How does an antibody grip a surface where greasy, acidic and basic side chains sit almost on top of one another? That is the problem posed by this site on a peptidase inhibitor I78 family protein from Sphingomonadaceae, where a short strand and a nearby loop mix methionine and valine with aspartates, arginines and a histidine.

The target sequence: MKSTAFTLVTASALLVACAPTTHETPTAPAAHDTTPAPHQCQPEAASKLVGHAAPDDAQVKQRTGASTIRRIAPGDMVTHDFRVERITLAIDPAGKVVQAPCG

The starting antibody Fv: VH: QITLKESGPTLVKPTQTLTLTCTFSGFSLSEEYVAVSWIRQPPGKALEWLASIHWKDKEAYNPSLKSRLTVTKDTSKNQVVLTMTNMDPVDTATYYCARADSDILDYWGQGTLVTVSS VL: DIQMTQSPSSLSTSVGDRVTITCRASQDITIALAWYQQKPGKAPKLLIYDADKLQSGVASRFSGSGSGTDFTFTISSLQPEDVATYFCQQYFLYPLTFGQGTKLEIK

A model of the two together, with the target as the first chain:
């Protein structure tokens, strides 16, 4: 399946703004939520697996947000597609992750 | 409307090189994650993937046949060419080209039967 | 290489019957599985992709299910035009591989 690019039809609204009457209290910026979105592989988290022993599936999913894990070895040929929920772990003979791309 | 069509010889002698051309329309190999794949089917047998060529000029080959296969493309002509060397009677099959969308073969050509015999 | 094993190899049943065909992968392929219909002398036609998604323009009597290694293809009510051979295909890793096919006939 090809990821269909969402074409957002942005309606260009004329900015005819009546300023809404709002009472704003000063608020500190909200803490940024670092929890990964479900079923979406986080590349920065995935990259932290490189150089370490390959974790089990549960740890990979918890640490990266991926819901699909493709484990490969030397000689395996990966498909030339993109899946937002997938992580690919390239694992050397010693069990160490040498690459961990999302996609 | 997406179409693909295979063209080339239908009879090849053993040891000769087979060259097949896939001419397609309704899509471009510059579209992201799109490929053209070659698949063959010996009479009465299962389909066998041969090779694919992708939008980023990446090629993938069936490892059991890699030494005999070359796939190239001409994006300006909407063509893909498969070359298979050292043909043998066991290579007798219907050869298909197909559009691959993330390796899902969603549109197929009609196929061309290639017979390899003396 | 990932081997795809289909069952049964052939099936003969009546119009209106429910048809079930299975495909087993030699390793976990998640949902990266498609089903094709091939009528005699014709190219395969894509019916189902990603295990359970119906291709555009395909009749709703066709469906798929499964994930991992065990996949099922179903025709809810067999029609005369459904006489064909049906194949599964994995696209989890290269080489792309196909099941050996299931030949479906009407009694």
């Amino acid at each position: 399946m090809k990821s269909t690019a969402f074409t957002l039809v942005t309606a260009s609204a004329l900015l005819v703004a009546c300023a809404p009457t709002t009472h704003e209290t000063p608020t500190a910026p909200a803490a940024h939520d670092t929890t990964p979105a479900p079923h979406q592989c986080q590349p920065e988290a995935a990259s932290k697996l490189v150089g370490h022993a390959a974790p089990d599936d549960a740890q990979v999913k918890q640490r990266t947000g991926a819901s699909t894990i493709r484990r490969i070895a030397p000689g395996d040929m990966v498909t030339h597609d993109f899946r937002v929920e997938r992580i690919t772990l390239a694992i050397d003979p010693a069990g160490k992750v040498v690459q961990a791309p999302c996609g | 409307q997406i179409t693909l069509k295979e063209s080339g010889p239908t009879l090849v002698k053993p040891t000769q090189t087979l060259t097949l051309t896939c001419t397609f329309s309704g899509f471009s190999l510059s579209e992201e994650y799109v490929a053209v794949s070659w698949i063959r089917q010996p009479p009465g047998k299962a389909l066998e993937w041969l090779a694919s060529i992708h939008w980023k000029d990446k090629e993938a080959y069936n490892p059991s046949l890699k030494s005999r296969l070359t796939v190239t493309k001409d994006t300006s002509k909407n063509q893909v060419v498969l070359t298979m060397t050292n043909m043998d009677p066991v290579d007798t099959a219907t050869y298909y080209c197909a559009r691959a969308d993330s390796d899902i073969l969603d549109y197929w050509g009609q196929g061309t039967l290639v017979t390899v015999s003396s | 290489d990932i081997q795809m094993t289909q069952s049964p190899s052939s099936l003969s049943t009546s119009v209106g019957d429910r048809v079930t065909i299975t495909c087993r992968a030699s390793q976990d392929i998640t949902i990266a599985l498609a089903w094709y219909q091939q009528k005699p002398g014709k190219a395969p036609k894509l019916l189902i992709y990603d295990a359970d998604k119906l291709q555009s323009g395909v009749a709703s009597r066709f469906s798929g299910s499964g994930s991992g290694t065990d996949f099922t293809f179903t025709i809810s009510s067999l029609q005369p035009e459904d006489v064909a051979t049906y194949f599964c295909q994995q696209y989890f890793l290269y080489p792309l591989t196909f099941g050996q096919g299931t030949k479906l006939e009407i009694k």

Every binding outcome here comes from scoring a predicted interface, so neither structures nor outcomes are measured. Antibody residues carry a VH or VL label, and all others belong to the target. Numbering runs sequentially along each chain, without an antibody scheme. Each mutant is compared with the parent, the best design so far.

Q: What does VH S102N do in CDR-H3?

A: Predicted binding is about the same. The serine rests against target D81, and asparagine keeps that contact while adding a hydrogen bond to the F82 backbone. VH D103 also gains one to the H80 backbone. The extra bonds bring no clear benefit, so the parent stays.

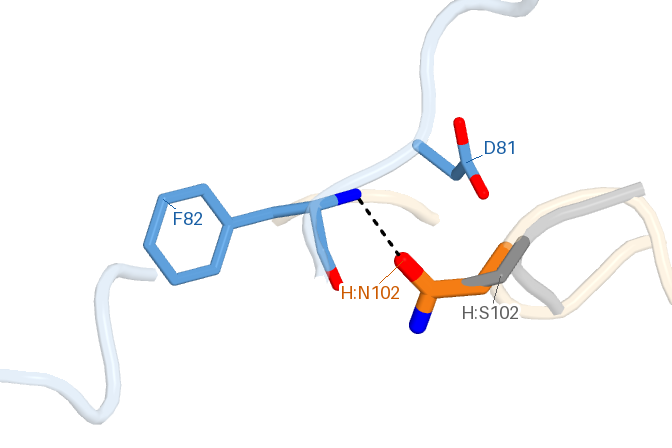
VH S102N beside target D81 and F82, with the old side chain gray, the new one orange and target residues blue. Only one of the repeated predictions is pictured each time, with dashes for its possible hydrogen bonds; the text counts only contacts that most of the models share.

Q: How does VH Y33V + VL L93P fare?

A: It is predicted to bind more weakly. In the parent, VH Y33 lies against target D81 and F82, and VL L93 against V78. The mutant cannot be placed reliably. Losing the ring or constraining CDR-L3 with proline could each be responsible.

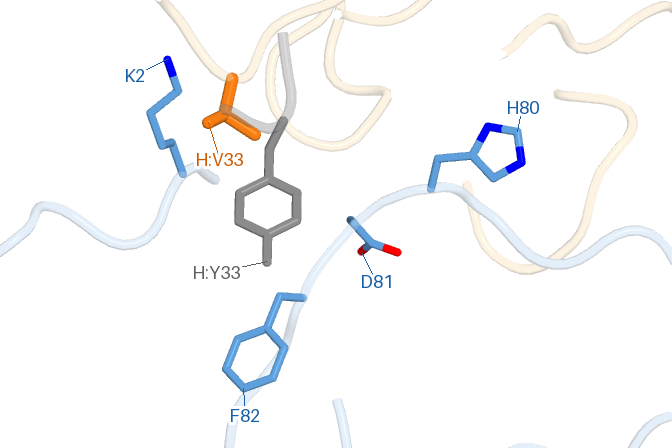
VH Y33V laid onto the parent's pose, near target H80, D81 and F82.

Q: What about VH S102G + VL Y94R?

A: The result is a large predicted loss. The parent's VL Y94 stretches along target M77 through H80, hydrogen bonding to the backbone at both ends, whereas VH S102 touches only D81. That makes the tyrosine the likelier cause, but the edits come together and yield no trustworthy pose.

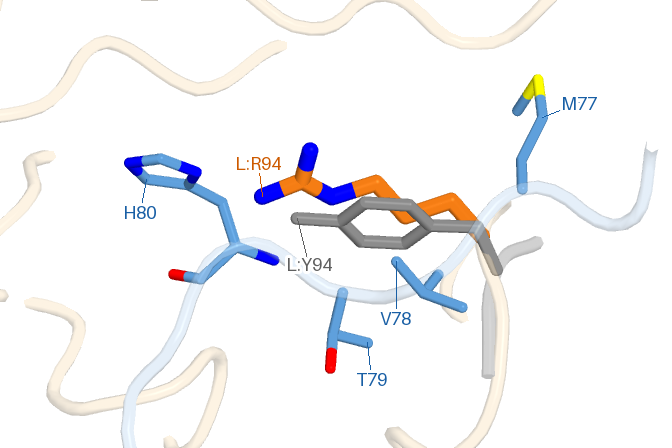
VL Y94R with target M77, V78, T79 and H80.

Q: What happens with VL K53M + VL Y91S?

A: The pair is predicted to diminish binding. VL K53 has no lasting contact with the target, and VL Y91 only grazes T79 and R83. With the mutant's placement uncertain too, the contacts do not explain the result.

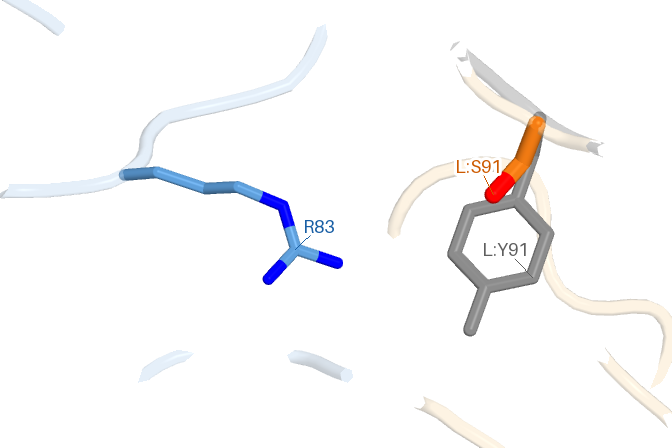
VL Y91S overlaid on the parent's pose, with target R83.

Q: How does VH D103E compare?

A: This mutant is predicted to bind more tightly and becomes the parent. The aspartate touches target T79 but sits near the like charge of D81. Glutamate, one carbon longer, contacts both and hydrogen bonds to the H80 backbone, while VL L93 gains contact with D76. The added reach may let the carboxylate find a less repulsive position.

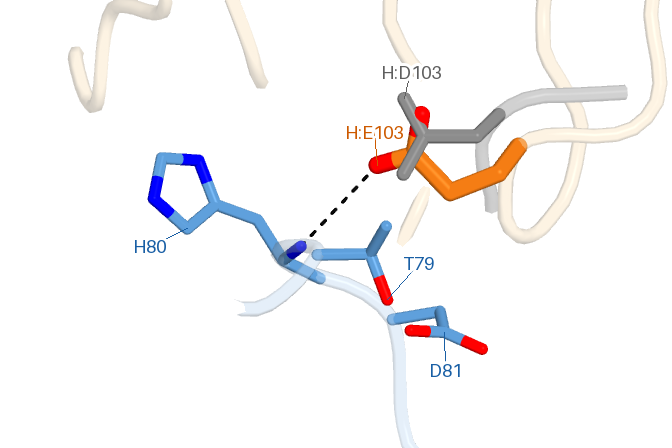
VH D103E beside target T79, H80 and D81.

Q: What does VL L93K do in CDR-L3?

A: It is predicted to diminish binding sharply. Leucine nestles against target I72, D76 and V78, and lysine trades that packing for a salt bridge to D76. An ion pair, which must compete with water, seems a poor substitute for nonpolar contact here.

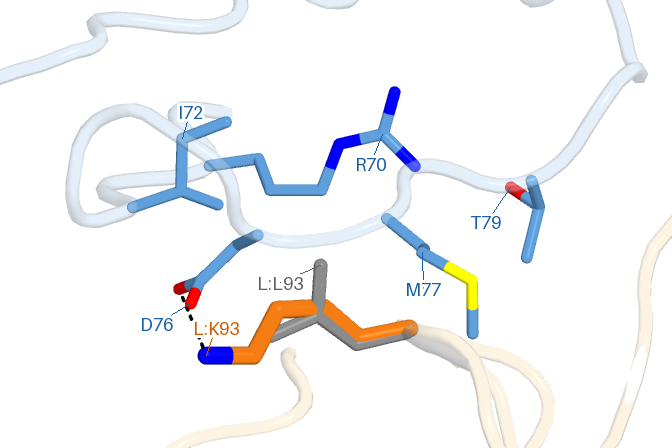
VL L93K among target R70, I72, D76 and M77.

Q: What comes of VH K56D + VL I31D?

A: A predicted gain, and both edits are carried forward. Neither old side chain engages the target consistently. Now VH D56 touches and hydrogen bonds to H80, while VL D31 forms a salt bridge with R83. Carboxylates are natural partners for histidine and arginine, though this mutant cannot divide the credit.

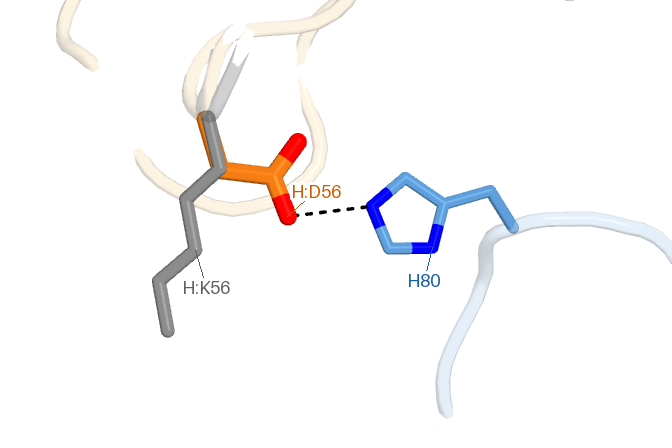
VH K56D next to target H80.

Q: How does VH D101E + VL D31F turn out?

A: Predicted binding holds level, and the parent is kept. The VH edit loses a contact with target K2. The phenylalanine gives up the R83 salt bridge and leans on T68 and R83 instead. Aromatic packing may compensate for the charge pair, but the second edit and a shifted pose blur that reading.

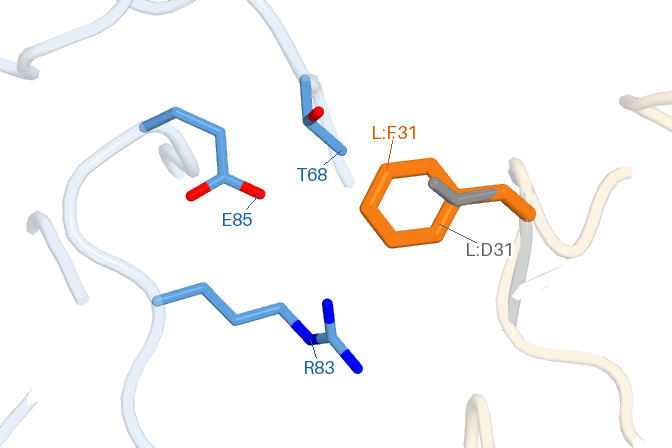
VL D31F with target T68, R83 and E85.

Q: What is the effect of VL Y94L?

A: The mutant is predicted to bind more weakly. Leucine preserves the main-chain hydrogen bond with target M77 and the packing along M77, V78 and T79. It loses the hydrogen bond to the H80 backbone, which suggests that tyrosine's hydroxyl does work a purely hydrophobic side chain cannot.

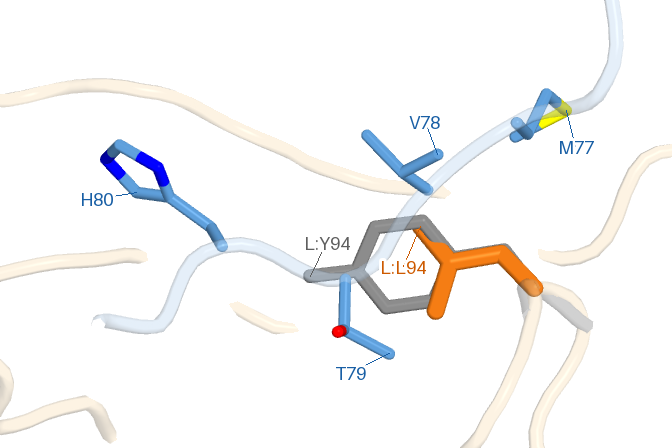
VL Y94L along target M77 through H80.

Q: And VH E103D + VL Y91H?

A: Together they are predicted to boost binding, making this the new parent. Back at aspartate, VH 103 retains its T79 contact and H80 backbone bond, but stops packing against H80 and D81 and again sits near D81's charge. VL H91 only brushes T79, as the tyrosine did. These contacts offer no clear reason for the improvement.

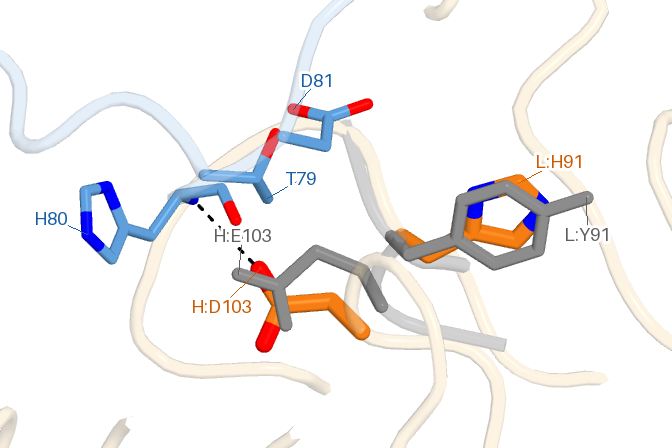
VH E103D + VL Y91H near target T79, H80 and D81.

Q: What does VL H91Y do by itself?

A: It brings a large predicted loss. This isolates the histidine and points to it as the source of the preceding improvement. Either ring makes only glancing contact with target T79, so the mechanism is unclear. Perhaps the smaller one fits better among the antibody's own loops.

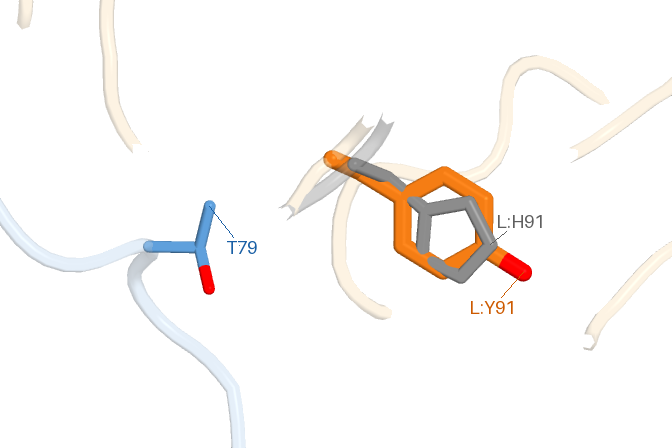
VL H91Y beside target T79.

Q: How does VH S102T fare?

A: It is predicted to bind far more weakly. Serine scarcely reaches target D81 in this parent, whereas threonine presses against it and the pose moves. Since the larger asparagine was tolerated earlier, the trouble may be threonine's branching next to the backbone more than its size.

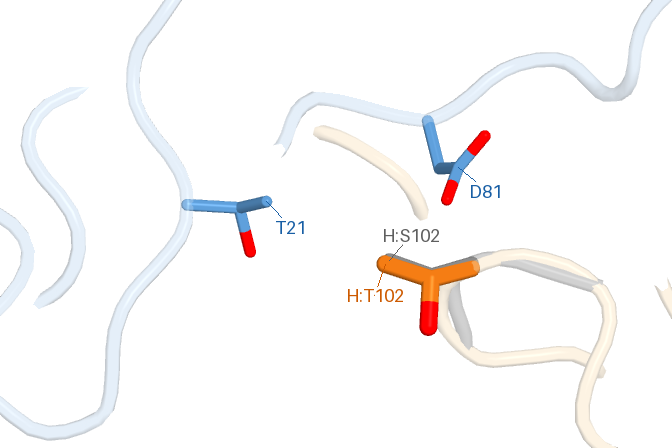
VH S102T with target T21 and D81.

Q: What follows from VL Y94N?

A: A steep predicted loss follows. Asparagine still touches target M77 and keeps the main-chain bond there, but lets go of V78, T79 and the H80 backbone. Leucine kept the packing and cost less, so covering this loop appears to matter along with hydrogen bonding to it.

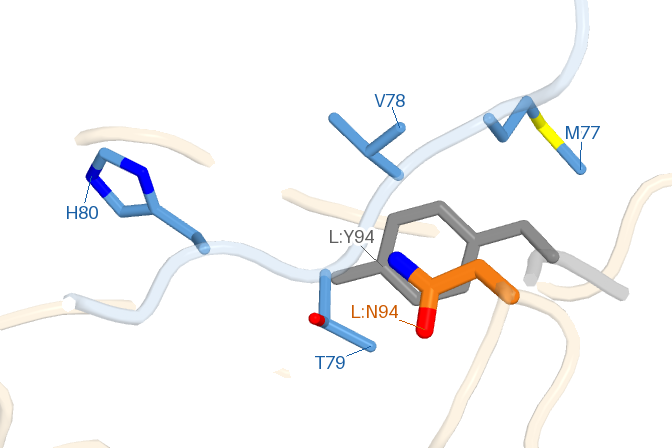
VL Y94N facing target M77, V78, T79 and H80.

Q: What about VL L93D?

A: This edit is predicted to diminish binding greatly. No dependable pose emerges, but the parent's leucine sits against target I72, D76 and V78, where aspartate would meet nonpolar groups and a like charge. With both lysine and aspartate faring badly, the position seems to call for a hydrophobic side chain.

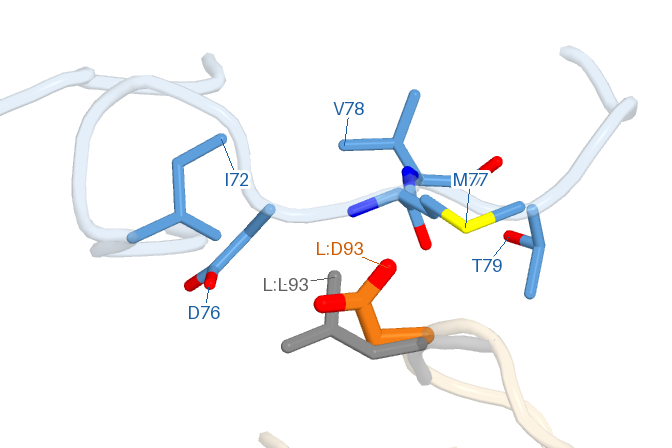
VL L93D laid onto the parent's pose, near target I72, D76 and V78.

Q: How does VH S102N + VL H91Y compare?

A: The combination is a predicted loss. Asparagine again contacts target D81 and bonds to the F82 backbone, tyrosine skims T79, and the pose changes. The setback is milder than with VL H91Y alone, so asparagine may offset some of its cost.

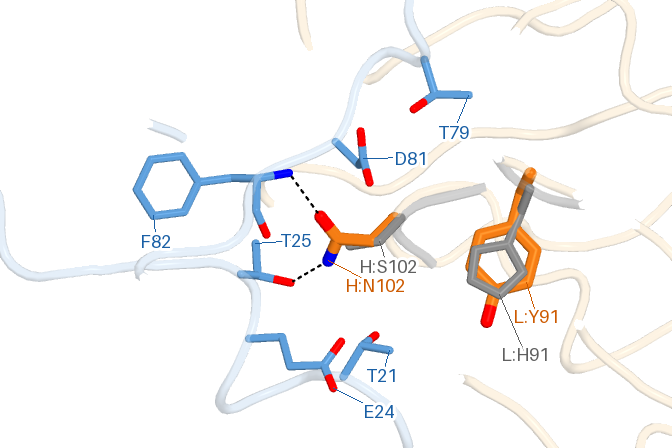
VH S102N + VL H91Y with target T79, D81 and F82.

Q: What happens with VH E32M + VL Y94R?

A: The mutant is predicted to bind much more weakly. Neither residue at VH 32 holds a contact with the target. Arginine at VL 94 keeps its hold on M77 but loses V78, T79 and the H80 backbone bond. Elsewhere, VL F92 leaves I72, VH S102 meets D81, and VH D103 is no longer close to D81's charge. The resemblance to VL Y94N suggests that removing the tyrosine is the main cost.

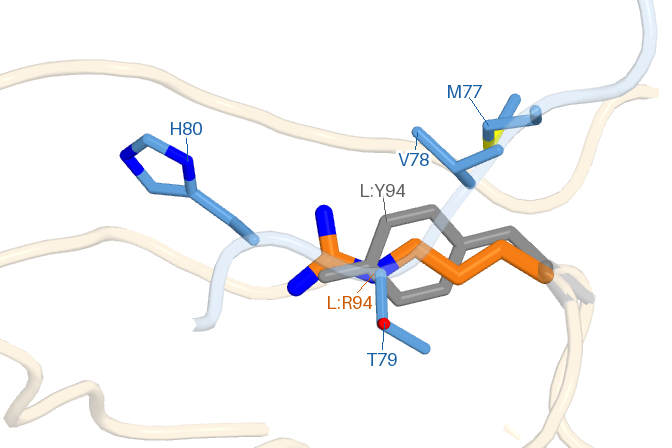
VL Y94R alongside target M77 through H80.

Q: What does VH I104T + VL A32D do?

A: Predicted binding is essentially unchanged, so neither edit is kept. VH 104 has no stable target contact either way, while VL 32, previously unengaged, now forms salt bridges with R83 and R86. The pose shifts: VL H91 and VL F92 gain backbone hydrogen bonds to T79, VH S102 contacts D81, and VH D103 escapes D81's charge. However, VL F92 loses its bond to R70. These changes may cancel out.

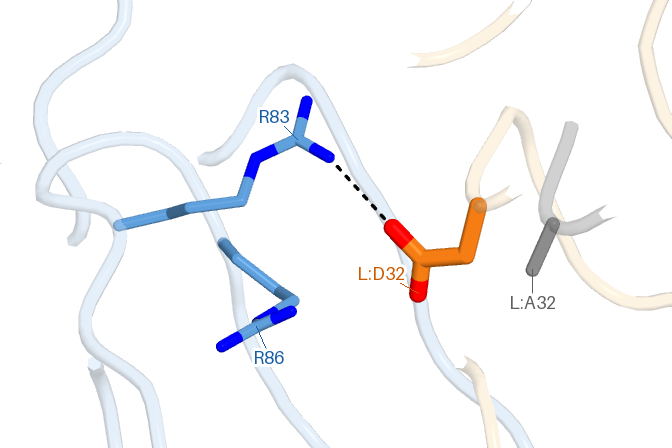
VL A32D with target R83 and R86.

Q: What is the effect of VL D31I?

A: It is predicted to diminish binding, and the parent stands. Isoleucine drops the salt bridge with target R83 and makes no steady contact of its own. VL D50 pairs with R83 instead, apparently without making up the difference. This supports a contribution from VL D31 in its own right.

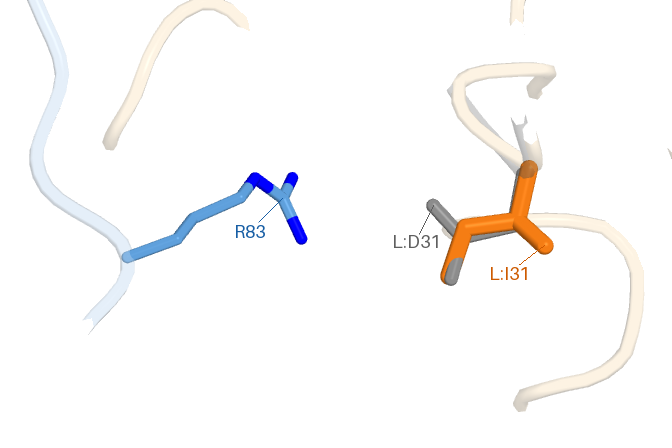
VL D31I near target R83.

The best design of the series carries VH K56D + VL I31D + VL Y91H, with VH 103 back at its starting aspartate. It is predicted to bind far more tightly than the start, and its interface is modelled with confidence.

Its sequence: VH: QITLKESGPTLVKPTQTLTLTCTFSGFSLSEEYVAVSWIRQPPGKALEWLASIHWDDKEAYNPSLKSRLTVTKDTSKNQVVLTMTNMDPVDTATYYCARADSDILDYWGQGTLVTVSS VL: DIQMTQSPSSLSTSVGDRVTITCRASQDITDALAWYQQKPGKAPKLLIYDADKLQSGVASRFSGSGSGTDFTFTISSLQPEDVATYFCQQHFLYPLTFGQGTKLEIK

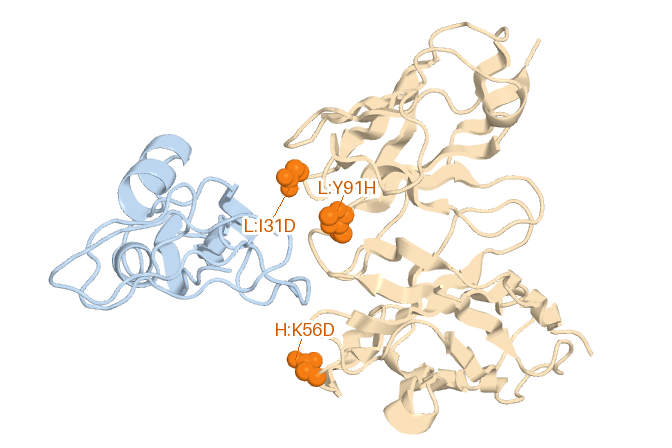
The whole final complex, with the target pale blue, the antibody pale orange, and VH K56D, VL I31D and VL Y91H as orange spheres.

For this target, the predictions favor a CDR-L3 that lies closely along the strand and loop. Tyrosine is preferred at VL 94, where it covers M77, V78 and T79 and bonds to the H80 backbone. Leucine suits VL 93, against I72 and V78. Histidine is strongly favored over tyrosine at VL 91, for reasons the contacts leave open. VL F92 on R70 and I72, and VH Y33 on D81 and F82, add aromatic packing, though neither is tested alone.

Around that core, the predictions favor aspartate at VL 31 facing R83, with phenylalanine a possible alternative. Aspartate at VH 56 joins VH H54 and VH K58 around H80, although its separate value is unknown. Glutamate outranks aspartate at VH 103 when VL 91 is tyrosine, and is untested with the histidine. Serine or asparagine fits VH 102.

The things to avoid are a charge of either sign at VL 93, replacements for VL Y94 that give up its reach or hydroxyl, and threonine at VH 102. An added salt bridge or hydrogen bond does not ensure a predicted gain, especially when it displaces nonpolar packing.